The target is bacterial cyclic pyranopterin monophosphate synthase.

Target sequence: MTKKLSHYDSEGRARMVDVSSKRQTAREAEASAFVRMKPAVLRALPSNPKGDPLEVARMAGIMGAKRTSELIPMCHPLPLSHIAVTLRVCENGVAIASKVKTTAETGVEMEALVAASVAALTVYDMCKALDKGIEIREVMLERKSGGKSGDYERKKKRK

Starting minibinder: MAFTPEEEESIERLLRRMITNGYIADARRFLEQFLEDNDDDSPESRRRWREIFNRALRAYRRRQ

Predicted complex (target, then binder):
Amino acid sequence: MTKKLSHYDSEGRARMVDVSSKRQTAREAEASAFVRMKPAVLRALPSNPKGDPLEVARMAGIMGAKRTSELIPMCHPLPLSHIAVTLRVCENGVAIASKVKTTAETGVEMEALVAASVAALTVYDMCKALDKGIEIREVMLERKSGGKSGDYERKKKRK
Amino acid sequence: MAFTPEEEESIERLLRRMITNGYIADARRFLEQFLEDNDDDSPESRRRWREIFNRALRAYRRRQ
Repeated sequence: MTKKLSHYDSEGRARMVDVSSKRQTAREAEASAFVRMKPAVLRALPSNPKGDPLEVARMAGIMGAKRTSELIPMCHPLPLSHIAVTLRVCENGVAIASKVKTTAETGVEMEALVAASVAALTVYDMCKALDKGIEIREVMLERKSGGKSGDYERKKKRK
Repeated sequence: MAFTPEEEESIERLLRRMITNGYIADARRFLEQFLEDNDDDSPESRRRWREIFNRALRAYRRRQ
């Protein structure tokens, strides 16, 4: 059974999290996403005339993390100290990883998720003319540390 | 937080490629979004980025 969600009262109504009494601590989060597409589209990435989709998506993800509170209504602005987005070409798509750090009263899980998500959407947008079947898959939190709710690390599974 | 020097090099490279290939409006919009997100928003920084853009644009126009 998961803990009570901080964005809902006992009747299930949405509410903002009150962070005025929390200590500022070092907090980190990592997220991932995968963008599935045809191998031929992957080979065409460097020749995109508007720029390499991986390079554009990296910058878009970083900018997205900075704008998380503008996109996710229950998230407060946080003073981010580190944002990293990496993208790697795989056989059937692009693997995306994000890492975000802050010193604040709340965690940065959403900032990491937004960074990975915006990067994935950017890859999609720049490649969609070549492959209508692109799928964004498995947007997930991979790890977080700091805060009262404790640390989390996603356990990898072998196939 | 401010963009790193490597991230700034990436932005400059992207702007030059868009402009060189004739995507001037896209490049201008991208630059404006970058400047809005850049914590280093001094007048000097803004002038530097606009000079980068304008130099690439002049080079594009000479080849038309």

All structures and outcomes here come from computational prediction, and none has been measured in an experiment.

## Step 1: Positions 6, 10 and 13

Computed against the starting design, E6→D/S10→N/R13→K is strongly negative for binding. On the binder's first helix, E6 forms a salt bridge with target R58, while S10 hydrogen-bonds to target E55 and R13 pairs with its charge. The variant has no reliable pose. Since every charge is preserved, side-chain reach and geometry probably matter here.

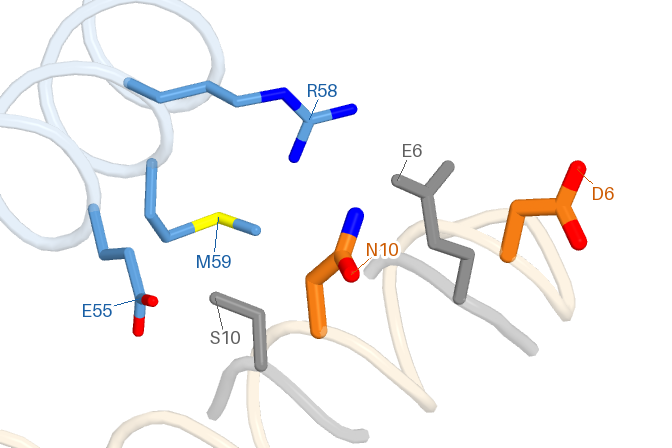
S10→N and E6→D near target E55, R58 and M59, with old side chains gray, new ones orange and target residues blue. Here and below, any dashes link polar atoms that lie close in one sampled model; the discussion ignores those that don't recur across predictions.

## Step 2: Positions 6, 13 and 26

The prediction for E6→A/R13→H/D26→E is sharply reduced affinity. The original residues form salt bridges with target R58, E55 and K50, respectively, and the variant cannot be placed with confidence. Alanine and a largely neutral histidine would give up charge pairing, a plausible cause.

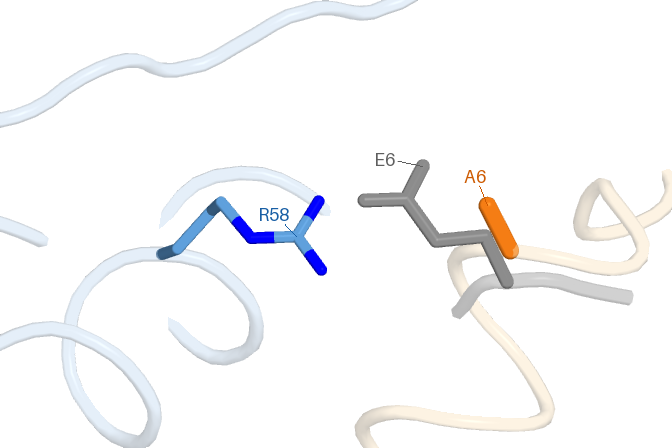
E6→A beside target R58.

## Step 3: Position 33

The Q33→E variant is expected to bind far more weakly than the starting design. Q33, on the binder's second helix, only grazes target R67. Glutamate might seem a natural partner for arginine, yet no dependable pose emerges. The contacts do not explain this.

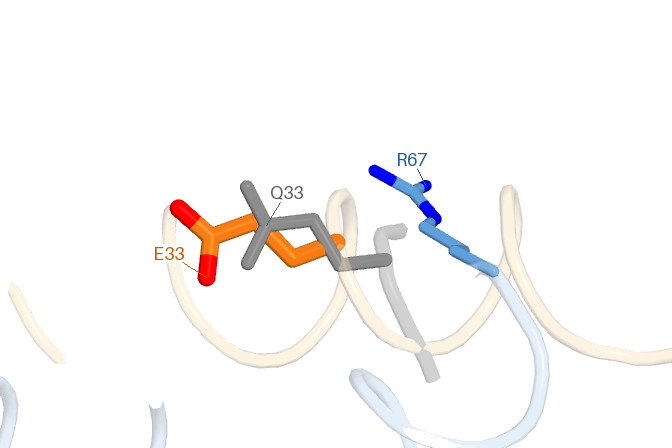
Q33→E beside target R67.

## Step 4: Position 7

Against the starting design, E7→D computes as positive for binding and becomes the working design. E7 lay against target M59 and I62; D7 keeps M59 and forms a salt bridge with target R58, which binder E6 relinquishes. Binder S10 also gains a hydrogen bond to R58, and binder F3 reaches target I62. The shorter acid seems to organize this patch better.

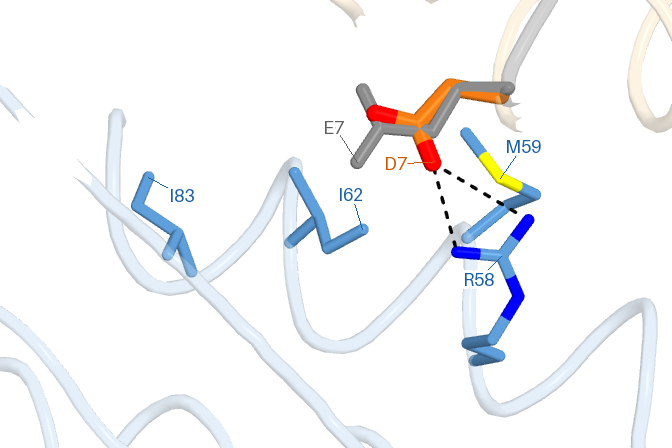
E7→D among target R58, M59, I62 and I83.

## Step 5: Positions 11, 13 and 30

I11→M/R13→K/F30→Y is predicted to reduce affinity greatly. In the working design, I11 rests on target M59, F30 rests on target M63, and R13 pairs with target E55. The variant's placement is uncertain, so I cannot separate disturbed packing against the methionines from the loss of arginine's reach.

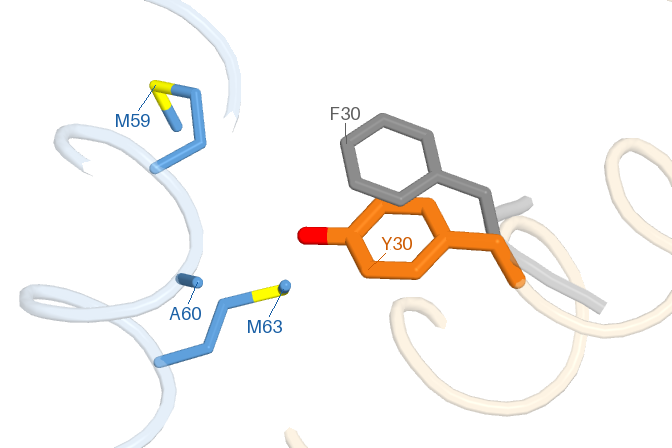
F30→Y, laid onto the earlier design's pose, near target M59, A60 and M63.

## Step 6: Positions 3 and 17

For F3→W/R17→Q, modelled binding is weaker than the working design's. W3 retains phenylalanine's contacts with target M59, I62 and M63 but loses K66. R17 hydrogen-bonded to the target backbone at P46 and N48 and touched G51, whereas Q17 keeps only N48. Binder D7 and S10 also come off M59, suggesting a less snug first helix despite some gains elsewhere.

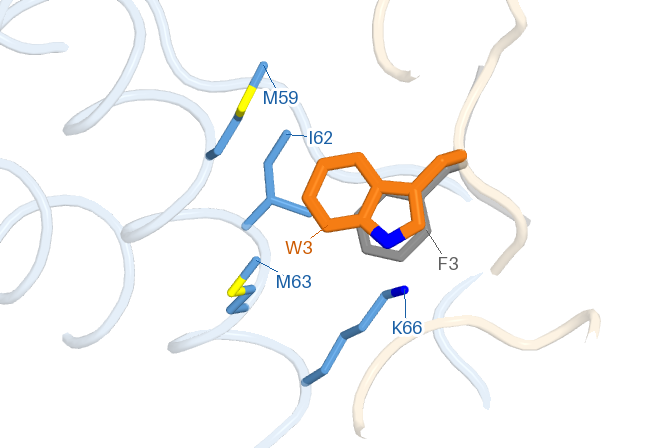
F3→W against target M59, I62, M63 and K66.

## Step 7: Positions 11 and 36

The computed effect of I11→Q/E36→D on binding is strongly negative. I11 contacts target M59 and E36 forms a salt bridge with target R67; the variant finds no convincing pose. A polar amide may suit the methionine poorly, and aspartate may fall short of the arginine.

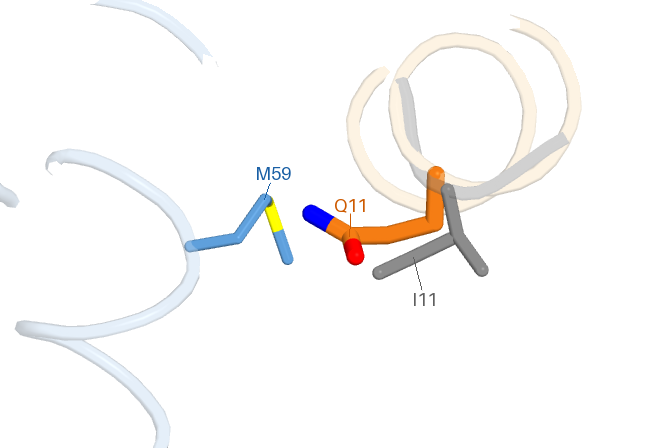
I11→Q, laid onto the earlier design's pose, beside target M59.

## Step 8: Position 39

D39→P comes out as strongly affinity-reducing in the prediction. D39 sits in a binder loop and pairs with target K66. Proline removes the charge and constrains the backbone, and either could explain why the complex is no longer confidently modelled.

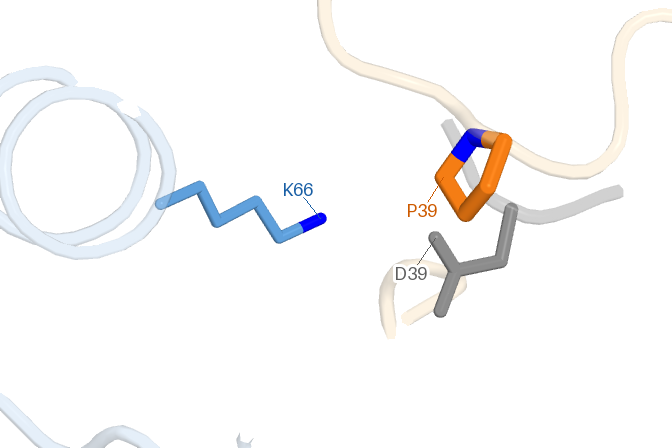
D39→P beside target K66.

## Step 9: Positions 3, 7 and 10

With F3→W/D7→E/S10→F, predicted binding is far weaker than the working design's. W3 again loses target K66, while E7 preserves the contacts of D7. F10 still lies against target E55 and M59 but cannot make serine's hydrogen bonds to E55 and R58. The salt bridges from binder R13 and D39 also disappear, so the added bulk may be displacing polar partners.

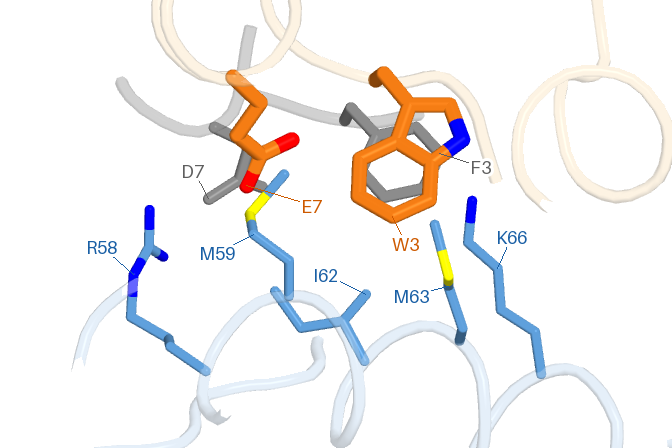
F3→W and D7→E near target R58, M59, I62, M63 and K66.

## Step 10: Positions 18, 33 and 37

Computed against the working design, M18→W/Q33→E/D37→L is positive for binding, and all three mutations are carried forward. M18 simply touched target K50; W18 adds a hydrogen bond to its backbone and reaches target V56. L37 trades aspartate's salt bridge with target R67 for packing against it, while retaining M63 and K66. Leucine plausibly suits the aliphatic stems of those basic residues.

E33 loses the backbone hydrogen bond that Q33 had come to make with R67. It was very unfavorable alone in step 3, so it may merely be tolerated in this setting.

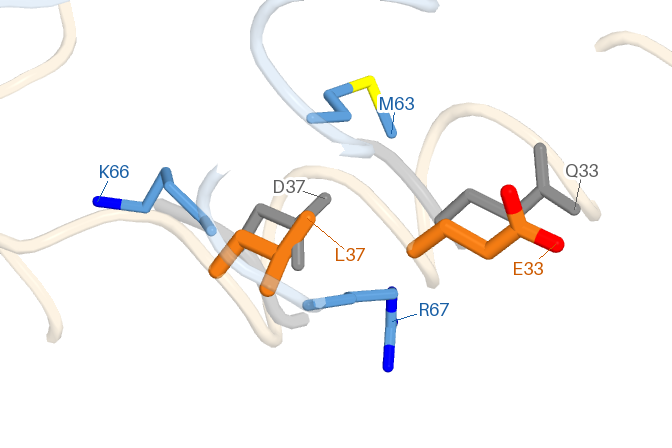
D37→L and Q33→E near target M63, K66 and R67.

## Step 11: Positions 14 and 17

L14→I/R17→K is predicted to enhance affinity and joins the working design. I14 meets target E55, V56 and M59 just as leucine did, and K17 touches target G51, by now R17's only contact. Farther away, binder M1 gains contacts with target K66, L80 and S81 as binder A2 withdraws. A subtle reseating is possible, but the local contacts do not explain the gain.

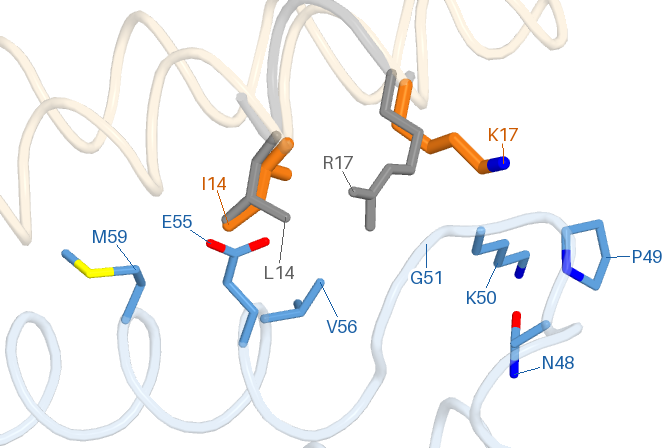
L14→I and R17→K near target N48 to G51, E55, V56 and M59.

## Step 12: Positions 10, 21 and 36

The S10→H/N21→Q/E36→K variant is expected to bind much more weakly than the working design. S10 hydrogen-bonds to target E55 and R58, N21 bonds to the backbone of target P49, and E36 pairs with target R67. The new pose is unreliable. Repulsion between K36 and R67 is one suspect, though the other mutations may contribute.

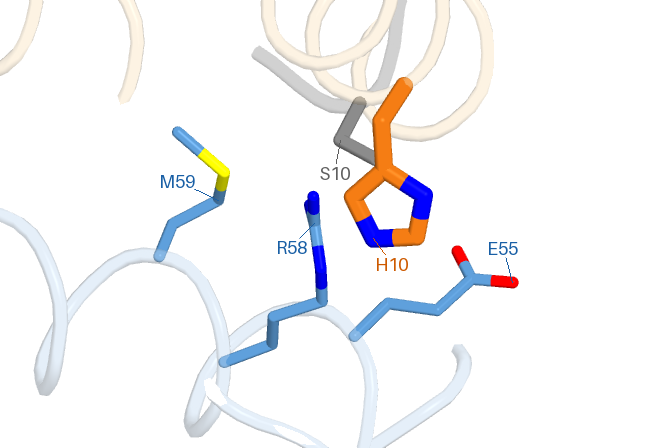
S10→H near target E55, R58 and M59.

## Step 13: Positions 10 and 36

S10→H/E36→Q computes as negative for binding. H10 keeps a hydrogen bond to target R58 but loses the one to E55, and Q36 lets go of target R67. A renewed salt bridge from binder E6 to R58 apparently does not compensate. The setback is milder than in step 12, consistent with a neutral residue 36 costing less than a positive one, although N21 is also retained here.

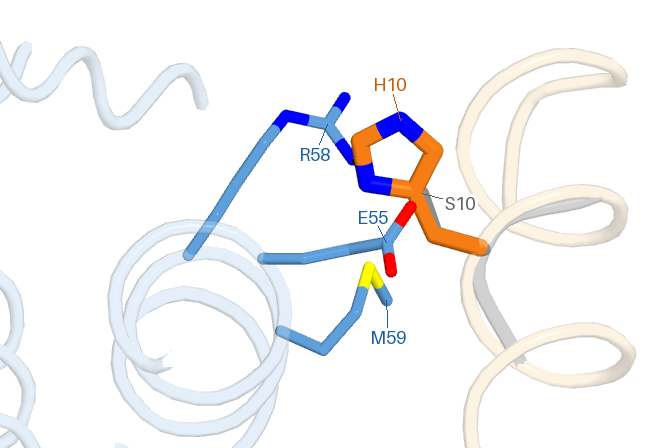
S10→H with target E55, R58 and M59.

## Step 14: Positions 33 and 37

The prediction for E33→R/L37→P is a large loss of affinity. R33 gains a backbone hydrogen bond to target R67, which E33 only brushed. P37, however, gives up leucine's packing and its backbone hydrogen bond to target K66, and binder F3 loses target I62 and K66. Proline may distort the end of the second helix.

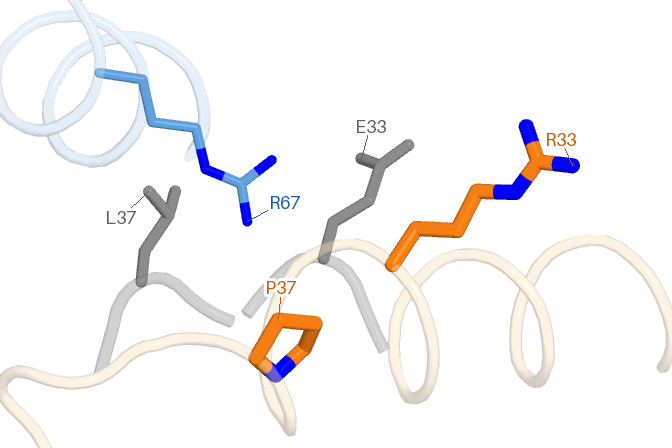
L37→P and E33→R near target R67, with the old binder laid onto the new pose.

## Step 15: Positions 3, 23 and 37

For F3→Y/Y23→H/L37→A, modelled binding falls below the working design's. Y3 loses target I62 and M63, H23 no longer rests on target K50, and A37 keeps target K66 but not M63 or R67. Packing thins at each site, so the cost may well be shared.

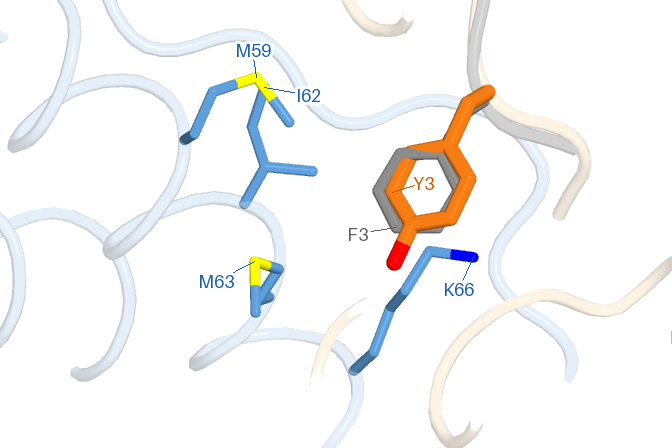
F3→Y near target M59, I62, M63 and K66.

## Step 16: Positions 14, 21 and 37

Computed against the working design, I14→V/N21→I/L37→K is strongly negative for binding. With no trustworthy pose, I can only reason from the old contacts. Valine offers less surface to target V56 and M59, isoleucine cannot replace asparagine's hydrogen bond to target P49, and lysine brings positive charge toward target K66 and R67.

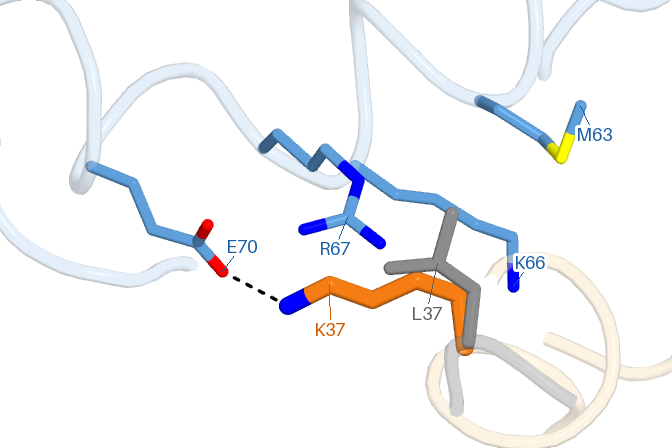
L37→K near target M63, K66, R67 and E70.

## Step 17: Positions 13, 18 and 37

R13→V/W18→M/L37→M is predicted to cut affinity sharply. V13 loses the salt bridge to target E55, and M18 loses target V56 and the hydrogen bond to the K50 backbone. M37 reproduces leucine's contacts, which points toward the first-helix mutations without isolating either.

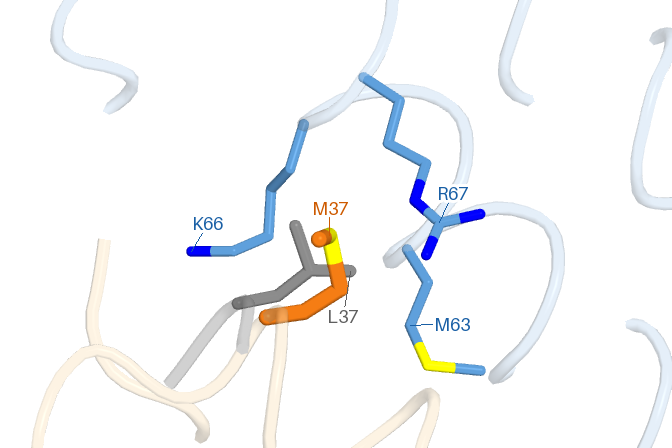
L37→M against target M63, K66 and R67.

## Step 18: Positions 18, 30 and 37

With W18→Y/F30→I/L37→A, expected binding is far weaker than the working design's. Y18 preserves the hydrogen bond to the target's K50 backbone but misses V56. I30 loses target M63, and A37 loses target R67. Each side chain is smaller, so reduced packing is the likely explanation.

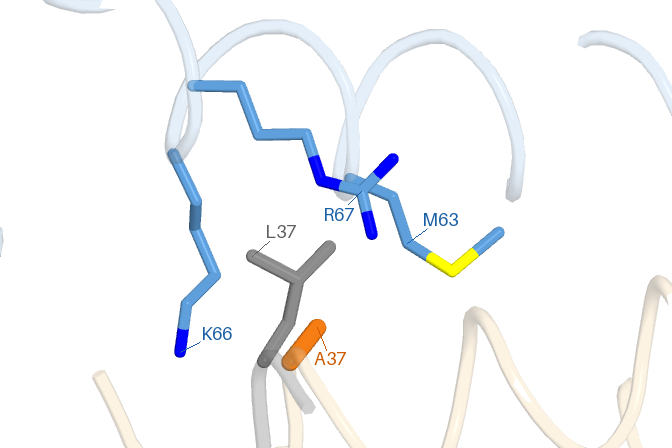
L37→A near target M63, K66 and R67.

## Step 19: Position 7

D7→N computes as about flat for binding, and the working design keeps D7. Asparagine stays against target M59 and replaces the salt bridge to target R58 with a hydrogen bond. Taken with step 4, this suggests that a short polar side chain matters more here than charge.

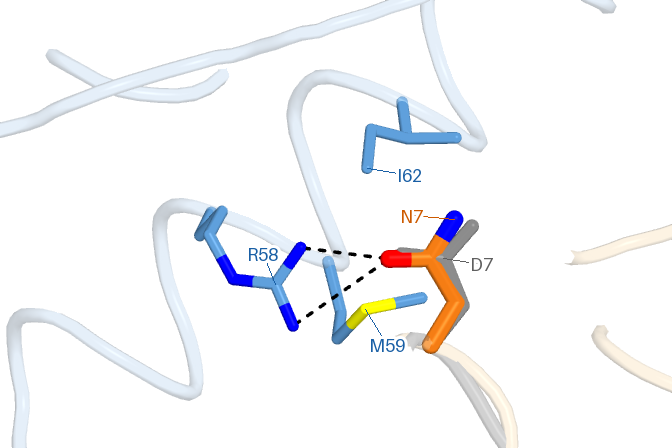
D7→N near target R58, M59 and I62.

## The final design

The best design overall is the one from step 11, carrying E7→D/L14→I/R17→K/M18→W/Q33→E/D37→L. It is predicted to bind far better than the start, with a confidently modelled interface.

Final sequence: MAFTPEDEESIERILRKWITNGYIADARRFLEEFLELNDDDSPESRRRWREIFNRALRAYRRRQ

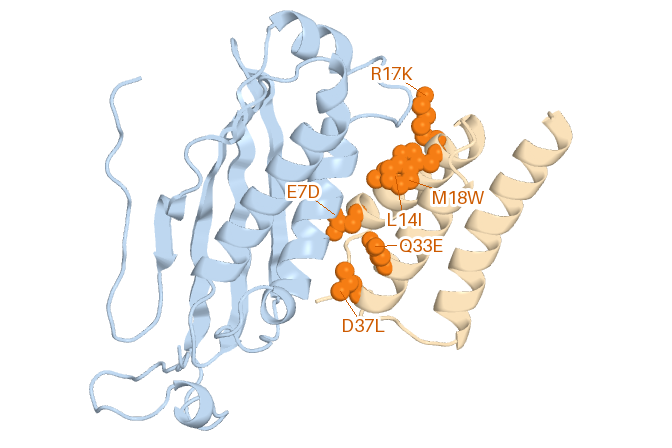
The final complex, with the target pale blue, the binder pale orange and side chains that differ from the start as orange spheres.

## What this target wants

The predictions favor close hydrophobic coverage of target V56, M59, I62 and M63, supplied by binder F3, I11, I14, W18, F30 and L37. Tryptophan at 18 is the only residue tried there that both reaches V56 and hydrogen-bonds to the target's K50 backbone. Position 37 appears to want a nonpolar side chain large enough to span target M63, K66 and R67. At the edge, binder M1 lies along target L80 to I83.

Around that core, the predictions favor well-matched polar partners: aspartate or asparagine at 7 for target R58, serine at 10 between target E55 and R58, arginine at 13 for E55, asparagine at 21 for the target's P49 backbone, and acids at 36 and 39 for target R67 and K66.

They disfavor larger rings at binder position 3, bulk at 10, smaller side chains across the hydrophobic face, lysine at 36 or 37, and proline at 37 or 39. Apart from the proline at 39, these cautions rest on combined mutations, so each is an inference. Context also seems to count, since E33 fares badly alone in the starting design yet is present in the best one.